# Nanobody design against a bacterial response regulator

The site on this bacterial response regulator poses a mixed chemical problem: its helices present greasy side chains beside charged ones, most of them acidic. A binder has to cover the former without leaving the latter stripped of water and short of a partner.

Target sequence: MEKTRIMIVEDESKLIMLMEEVLSDVGYYICKSVTSGEEAIKSVEQEKPDIILMDIDLNGKMDGIEAAREIRSRFSIPIIFLTGHKDKETKERAKFVEPSGYFIKPVEFEDLKLKIDNILLSIKKR

Starting nanobody: QVQLVESGGGLVQAGGSLRLSCAASRRDYIVLSMAWFRQAPGKEREFVAKIEWVLGRTTYGDSVKGRFTISRDNAEYLVYLQMDSLKPEDTAVYYCAAKLIVDAGGGPERYYYWGQGTQVTVSS

Predicted structure:
């Protein structure tokens, strides 16, 4: 069985490197890591990830919610949001994308792994 | 610059136990994993044990499995190697190694650091 392909969208390089190490150690394959929403949109078709881990707070003109909406308009890929913000407005904006998960940073990696596995299991049961 | 400092080595009789520890000199990094290696005179450096830092998963070399235990103190960035049921063939210099993310001013990078080593001698 091939490894789960994860795309990471995060503008903090140290967090990217940490996520890459931890997720790879537990058996996932990080097919691409990008630092902007624009790069994420460009990369999805070529990389064909099974799941996208999307930081809402991205540098540039586009935040993670806007990037997710654009990706969702073209692809049916589960998106899990990561965010440092607890505010209600951001959470309500994120709901319109119908994300598969929503985590407040700092993320407990065991909880993230469980969420990823559950999403993939539910897809396979179809 | 990060420096790894091993301690706890020494002379012990076969069947005895030792506990090695390793500490980093600074705390401005992210630990990805820490490991122990050993090298006996005239032999290649041998993997002993590794602990993945975030999830605490451990891996052991075949020659020490069941006798050695790696553990960590997350808050103090310490790693330990408990060595039980020691044999003369465990005699070696034991090295602490770490895989870290360090930002030395040019952005974060992965670095691999080694300690100076501590001698463990197991007599018959």

Residues are numbered sequentially along each chain, without an antibody numbering scheme. All structures and outcomes described here are computed, not measured.

At the start, the binder's CDR1 rests Ile30 on target Lys14, and Leu32 on target Leu18 and Glu21. CDR2 lies over target Val22, Asp25, Val26, Phe109 and Glu110, while CDR3 spans the stretch from Ser13 to Glu21. Each variant is built on the baseline, the best design up to that point.

Variant 1. The E109R, Y111A variant is predicted to bind the target better than the start. In CDR3, position 109 only grazes target Met17 as either Glu or Arg, and position 111 has no lasting contact as Tyr or Ala. Elsewhere, binder Asp103 gains a salt bridge to target Lys14. A more positive loop may suit this acidic surface, or the loop may settle differently, but neither change is tested alone. Both enter the baseline.

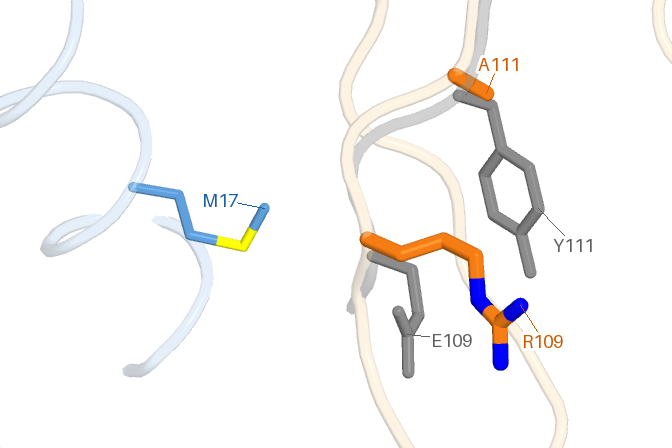
E109R and Y111A beside target Met17, with old side chains in gray, new ones in orange and target residues in blue. These views use one predicted model apiece and draw its polar contacts as dashes; the text goes by what most predictions agree on, which may be fewer bonds.

Variant 2. The predicted effect of I101K on binding, judged against the baseline, is a large reduction. Binder Ile101, in CDR3, lies against target Met17, whereas the Lys variant cannot be placed reliably on the target. Lys probably fits poorly because it brings a charge to a nonpolar contact. Ile101 stays.

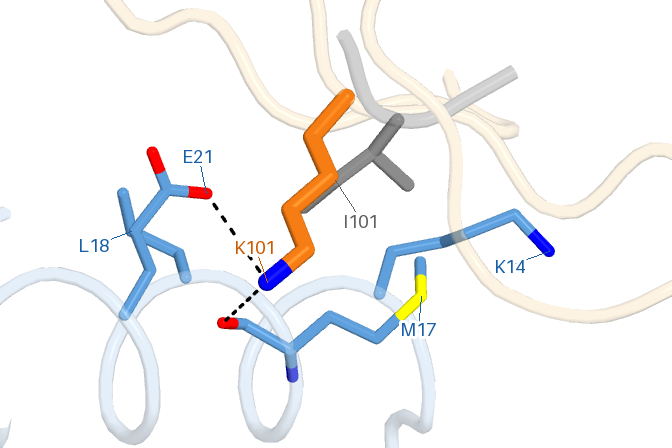
I101K with target Lys14, Met17, Leu18 and Glu21.

Variant 3. With L32F, V54I, L55I and R57M, predicted binding comes out much weaker than for the baseline. Besides the CDR1 contact at Leu32, these changes affect CDR2, where Val54 and Leu55 cover target Val22 and Phe109, and Arg57 hydrogen-bonds to the backbone of target Asp25. No dependable binding arrangement emerges. Met cannot make that side-chain hydrogen bond, and the other three changes alter shape, so several causes are plausible. None is kept.

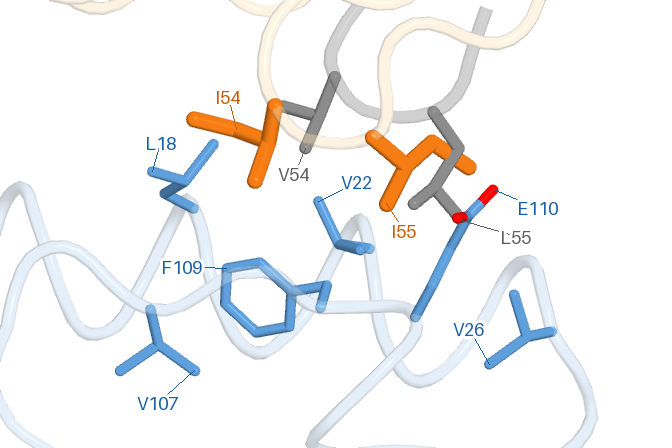
V54I and L55I with target Leu18, Val22, Val26, Val107, Phe109 and Glu110.

Variant 4. The L32D, K99H variant is expected to bind the target far worse, and its position on the target is uncertain. In the baseline, binder Leu32 and Lys99 both touch target Glu21, with the CDR3 lysine forming a salt bridge. Asp would put like charge near that glutamate, while the shorter, mostly neutral His is a poor substitute for Lys. The baseline stands.

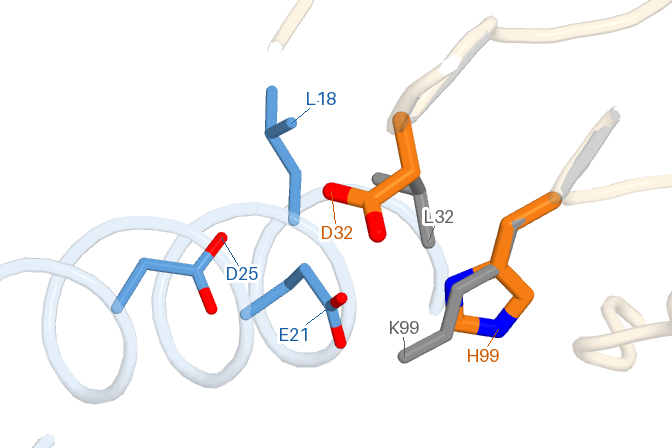
L32D and K99H, laid onto the earlier design's pose, with target Leu18, Glu21 and Asp25.

Variant 5. The computed effect of E52D, L55R, R109S and R110L on binding is a steep drop, with no well-defined complex. Binder Arg110 is a likely loss, since in the baseline it packs against target Met17, hydrogen-bonds to its backbone, and forms salt bridges with Glu20 and Glu21. L55R also puts charge on a largely greasy patch, E52D keeps an acid near target Asp25, and R109S alters a marginal contact. The four cannot be separated, and all are dropped.

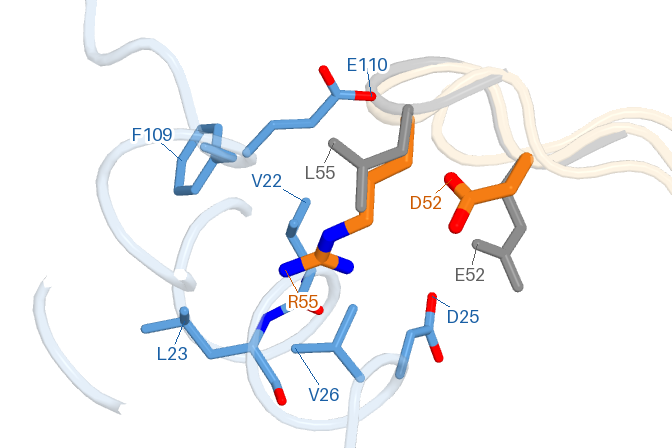
L55R and E52D, laid onto the earlier design's pose, with target Val22, Leu23, Asp25, Val26, Phe109 and Glu110.

Variant 6. With L32G, E52I, V54I and R109N, modelled binding is far weaker than for the baseline, and no trustworthy placement results. Gly removes the binder side chain that covers target Leu18 and Glu21, and Ile54 adds bulk against target Val22 and Phe109. Any benefit from removing the acid at binder position 52 is hidden among the other changes. The set is discarded.

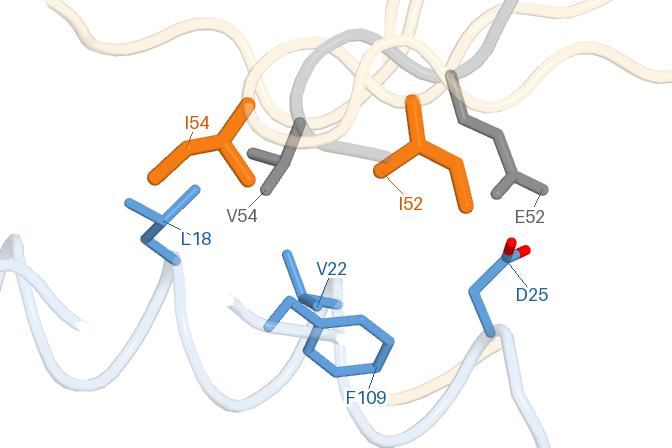
V54I and E52I with target Leu18, Val22, Asp25 and Phe109.

Variant 7. The I101F variant is predicted to bind much worse. The contact of binder Ile101 with target Met17 gives way to a complex too uncertain to interpret. Phe is nonpolar yet fares badly, as Lys does, which suggests that size and shape matter here as well as greasiness. Ile101 remains.

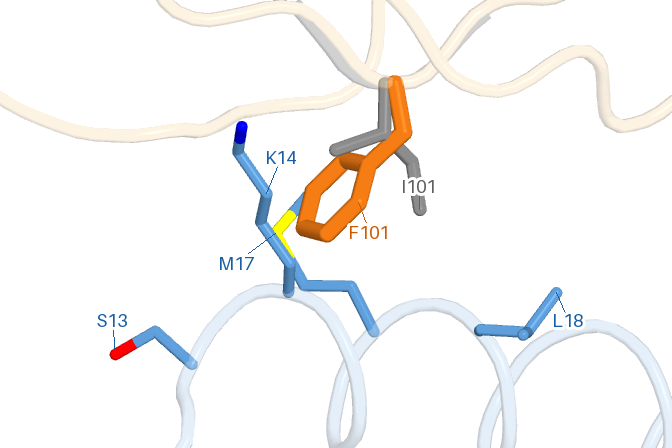
I101F, laid onto the earlier design's pose, with target Ser13, Lys14, Met17 and Leu18.

Variant 8. The predicted effect of L55F on binding is a reduction. Binder Leu55 nestles against target Val22, Phe109 and Glu110, but the Phe variant has no reliable docking position. A rigid ring may fit this patch less well than the smaller leucine, which is retained.

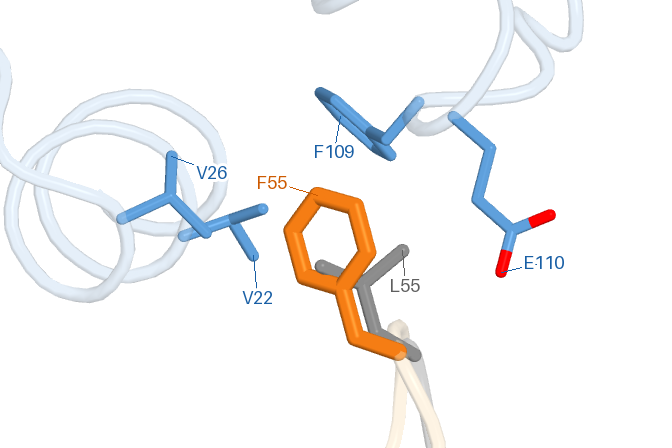
L55F with target Val22, Val26, Phe109 and Glu110.

Variant 9. With L32E and I101T, computed binding falls far below the baseline, leaving the arrangement of the complex unresolved. Glu would replace the binder's leucine contact with an acid beside target Glu21, and Thr offers target Met17 less nonpolar surface than Ile. Either could be responsible, and neither is carried forward.

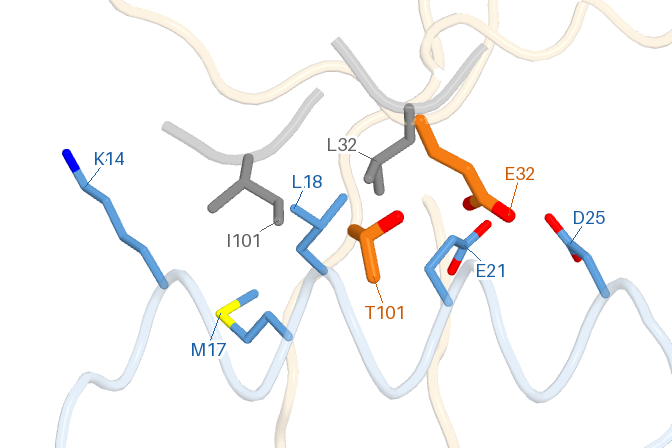
L32E and I101T, laid onto the earlier design's pose, with target Lys14, Met17, Leu18, Glu21 and Asp25.

Variant 10. The I30E, E52S, D103W, R110E variant is expected to bind far worse and finds no convincing placement. The changes replace both Ile30, which touches target Lys14, and Asp103, which pairs with its charge. R110E turns the partner of target Glu20 and Glu21 into a like charge, a plausible penalty that could mask any help from E52S. The baseline is unchanged.

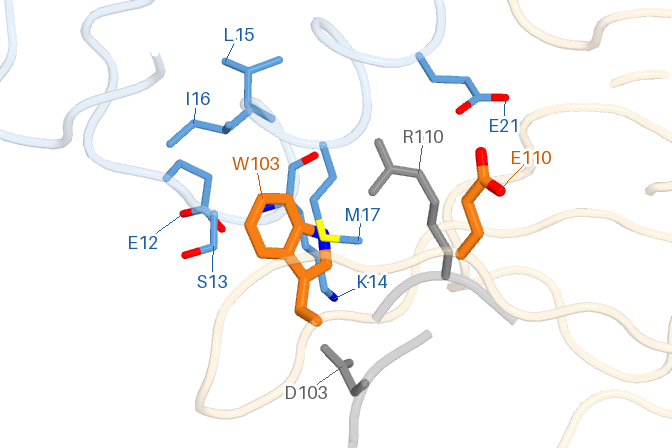
R110E and D103W, laid onto the earlier design's pose, with target Glu12, Ser13, Lys14, Leu15, Ile16, Met17 and Glu21.

Variant 11. The predicted effect of E52M on binding is an improvement. Binder Glu52, in CDR2, holds its negative charge close to target Asp25, whereas neutral Met packs against both Glu21 and Asp25. Binder Arg57 also gains packing and a salt bridge with Asp25. This single change probably relieves repulsion and lets the arginine engage the target's acid. Met52 joins the baseline.

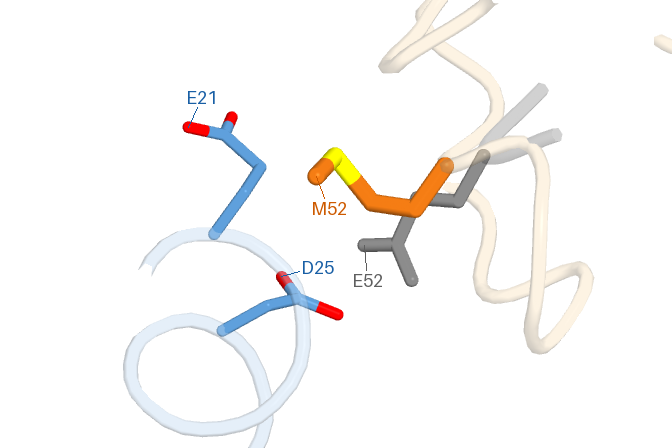
E52M with target Glu21 and Asp25.

Variant 12. With P108Q and R110L, predicted binding is much weaker than for the baseline. In CDR3, Pro108 lies against target Ser13, Lys14 and Met17; Gln hydrogen-bonds to Ser13 and still touches Lys14, but loses Met17. Leu110 keeps the packing on Met17 while giving up arginine's backbone hydrogen bond and both salt bridges. Binder Asp103 also loses its bridge to Lys14, and Arg57 its packing on Asp25. One new hydrogen bond apparently cannot offset all this, and both changes are rejected.

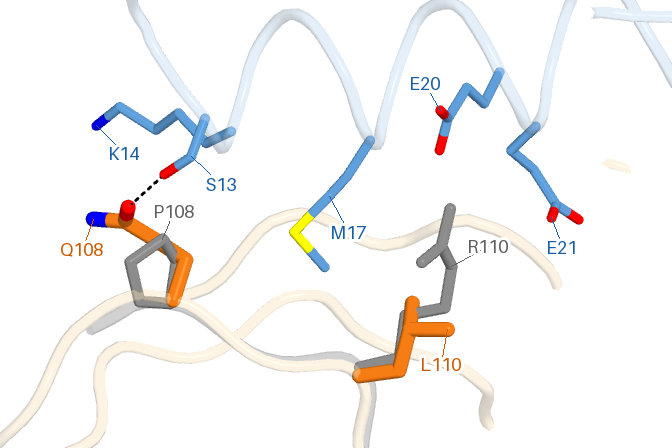
P108Q and R110L with target Ser13, Lys14, Met17, Glu20 and Glu21.

Variant 13. The V31L, L100A, A104I, G107E variant is predicted to bind the target better. None of these positions, one in CDR1 and three in CDR3, touches the target consistently before or after, and binder Pro108 loses its contact with target Ser13. The contacts do not explain the gain, though an effect on loop shape is possible. All four are carried forward.

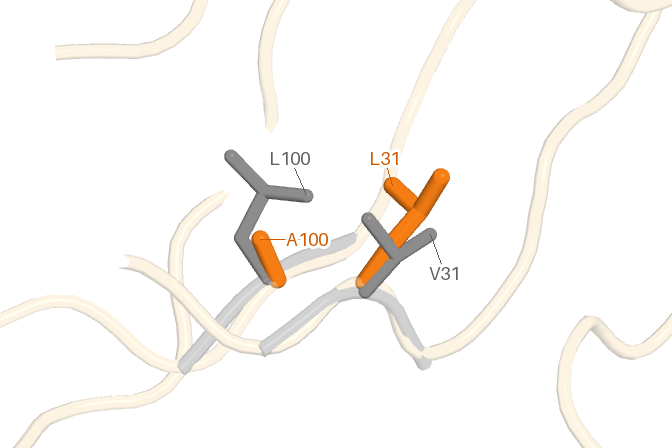
V31L and L100A, with no target residue close enough to be drawn.

Variant 14. The computed effect of L32Y and L55K on binding is a large reduction, with no credible bound arrangement. Tyr puts a bulky ring where binder Leu32 meets target Glu21. Lys55 might in principle pair with target Glu110, but it would replace the leucine covering Val22 and Phe109. Both leucines stay.

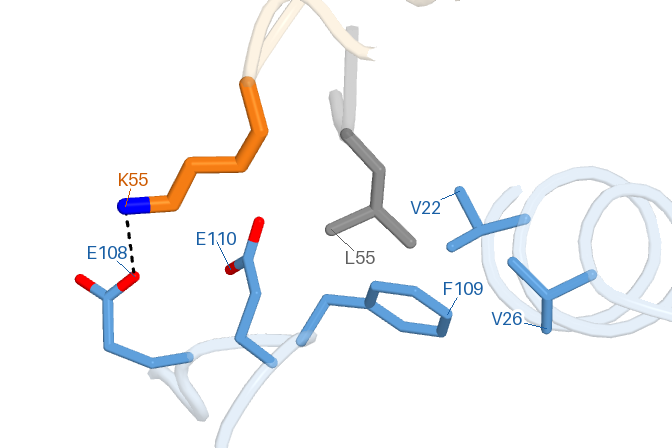
L55K with target Val22, Val26, Glu108, Phe109 and Glu110.

Variant 15. With L32Y, K99Y, I101S and R110Q, modelled binding comes out far weaker, and the nanobody sits differently. Tyr32 leaves target Glu21 to hydrogen-bond with Glu12 and touch Lys14, Leu15 and Leu18. Tyr99 hydrogen-bonds to target Lys14, Gln110 rests against it, and Ser101 has no stable contact. These new interactions seem a poor exchange for the salt bridges to Glu20 and Glu21 and the cover over Met17. The changes are not kept.

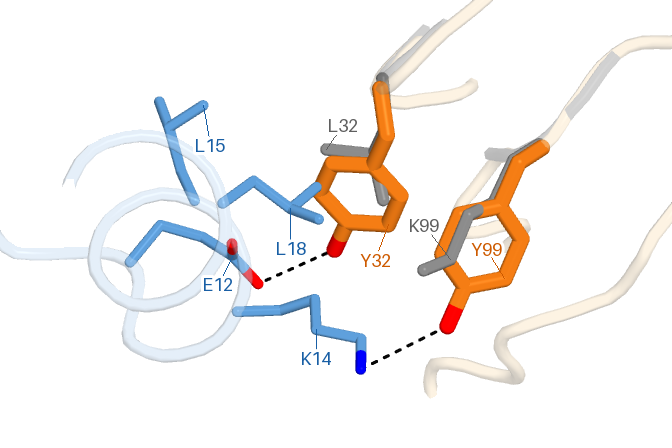
L32Y and K99Y, with the old binder laid onto the new pose, and target Glu12, Lys14, Leu15 and Leu18.

The best design overall is variant 13, carrying V31L, E52M, L100A, A104I, G107E, E109R and Y111A. It is predicted to bind far better than the start, although confidence in its interface is only moderate.

Final nanobody: QVQLVESGGGLVQAGGSLRLSCAASRRDYILLSMAWFRQAPGKEREFVAKIMWVLGRTTYGDSVKGRFTISRDNAEYLVYLQMDSLKPEDTAVYYCAAKAIVDIGGEPRRAYYWGQGTQVTVSS

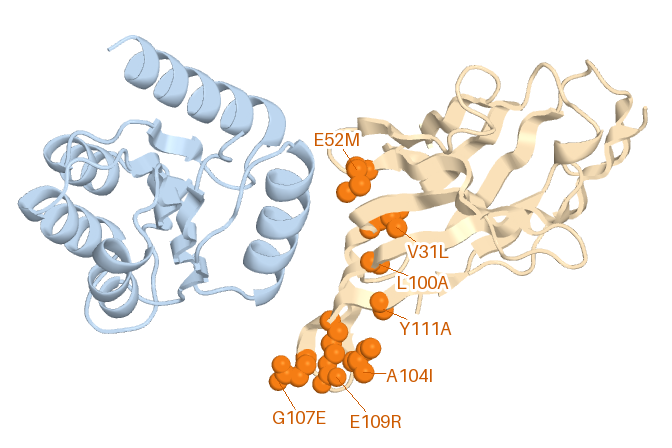
The whole final complex, with the target in pale blue, the binder in pale orange and side chains that differ from the start as orange spheres.

For this target, the predictions favor aliphatic side chains on the greasy patches: binder Ile101 on target Met17 and Leu18, and Val54 and Leu55 on target Val22 and Phe109. Binder Leu32, Ile30 and Pro108 add packing against target Glu21, Lys14 and Met17. Around these, they favor complementary charges: binder Lys99 with target Glu21, Arg110 with Glu20 and Glu21, Arg57 with Asp25, and Asp103 with Lys14. Beside target Asp25, they prefer neutral Met to Glu at binder position 52.

The predictions argue against Lys or Phe at binder position 101 and Phe at 55, each tested alone. On the less direct evidence of combined changes, they also discourage charge at 55, replacing Leu32, and giving up the positive charges at 99 and 110.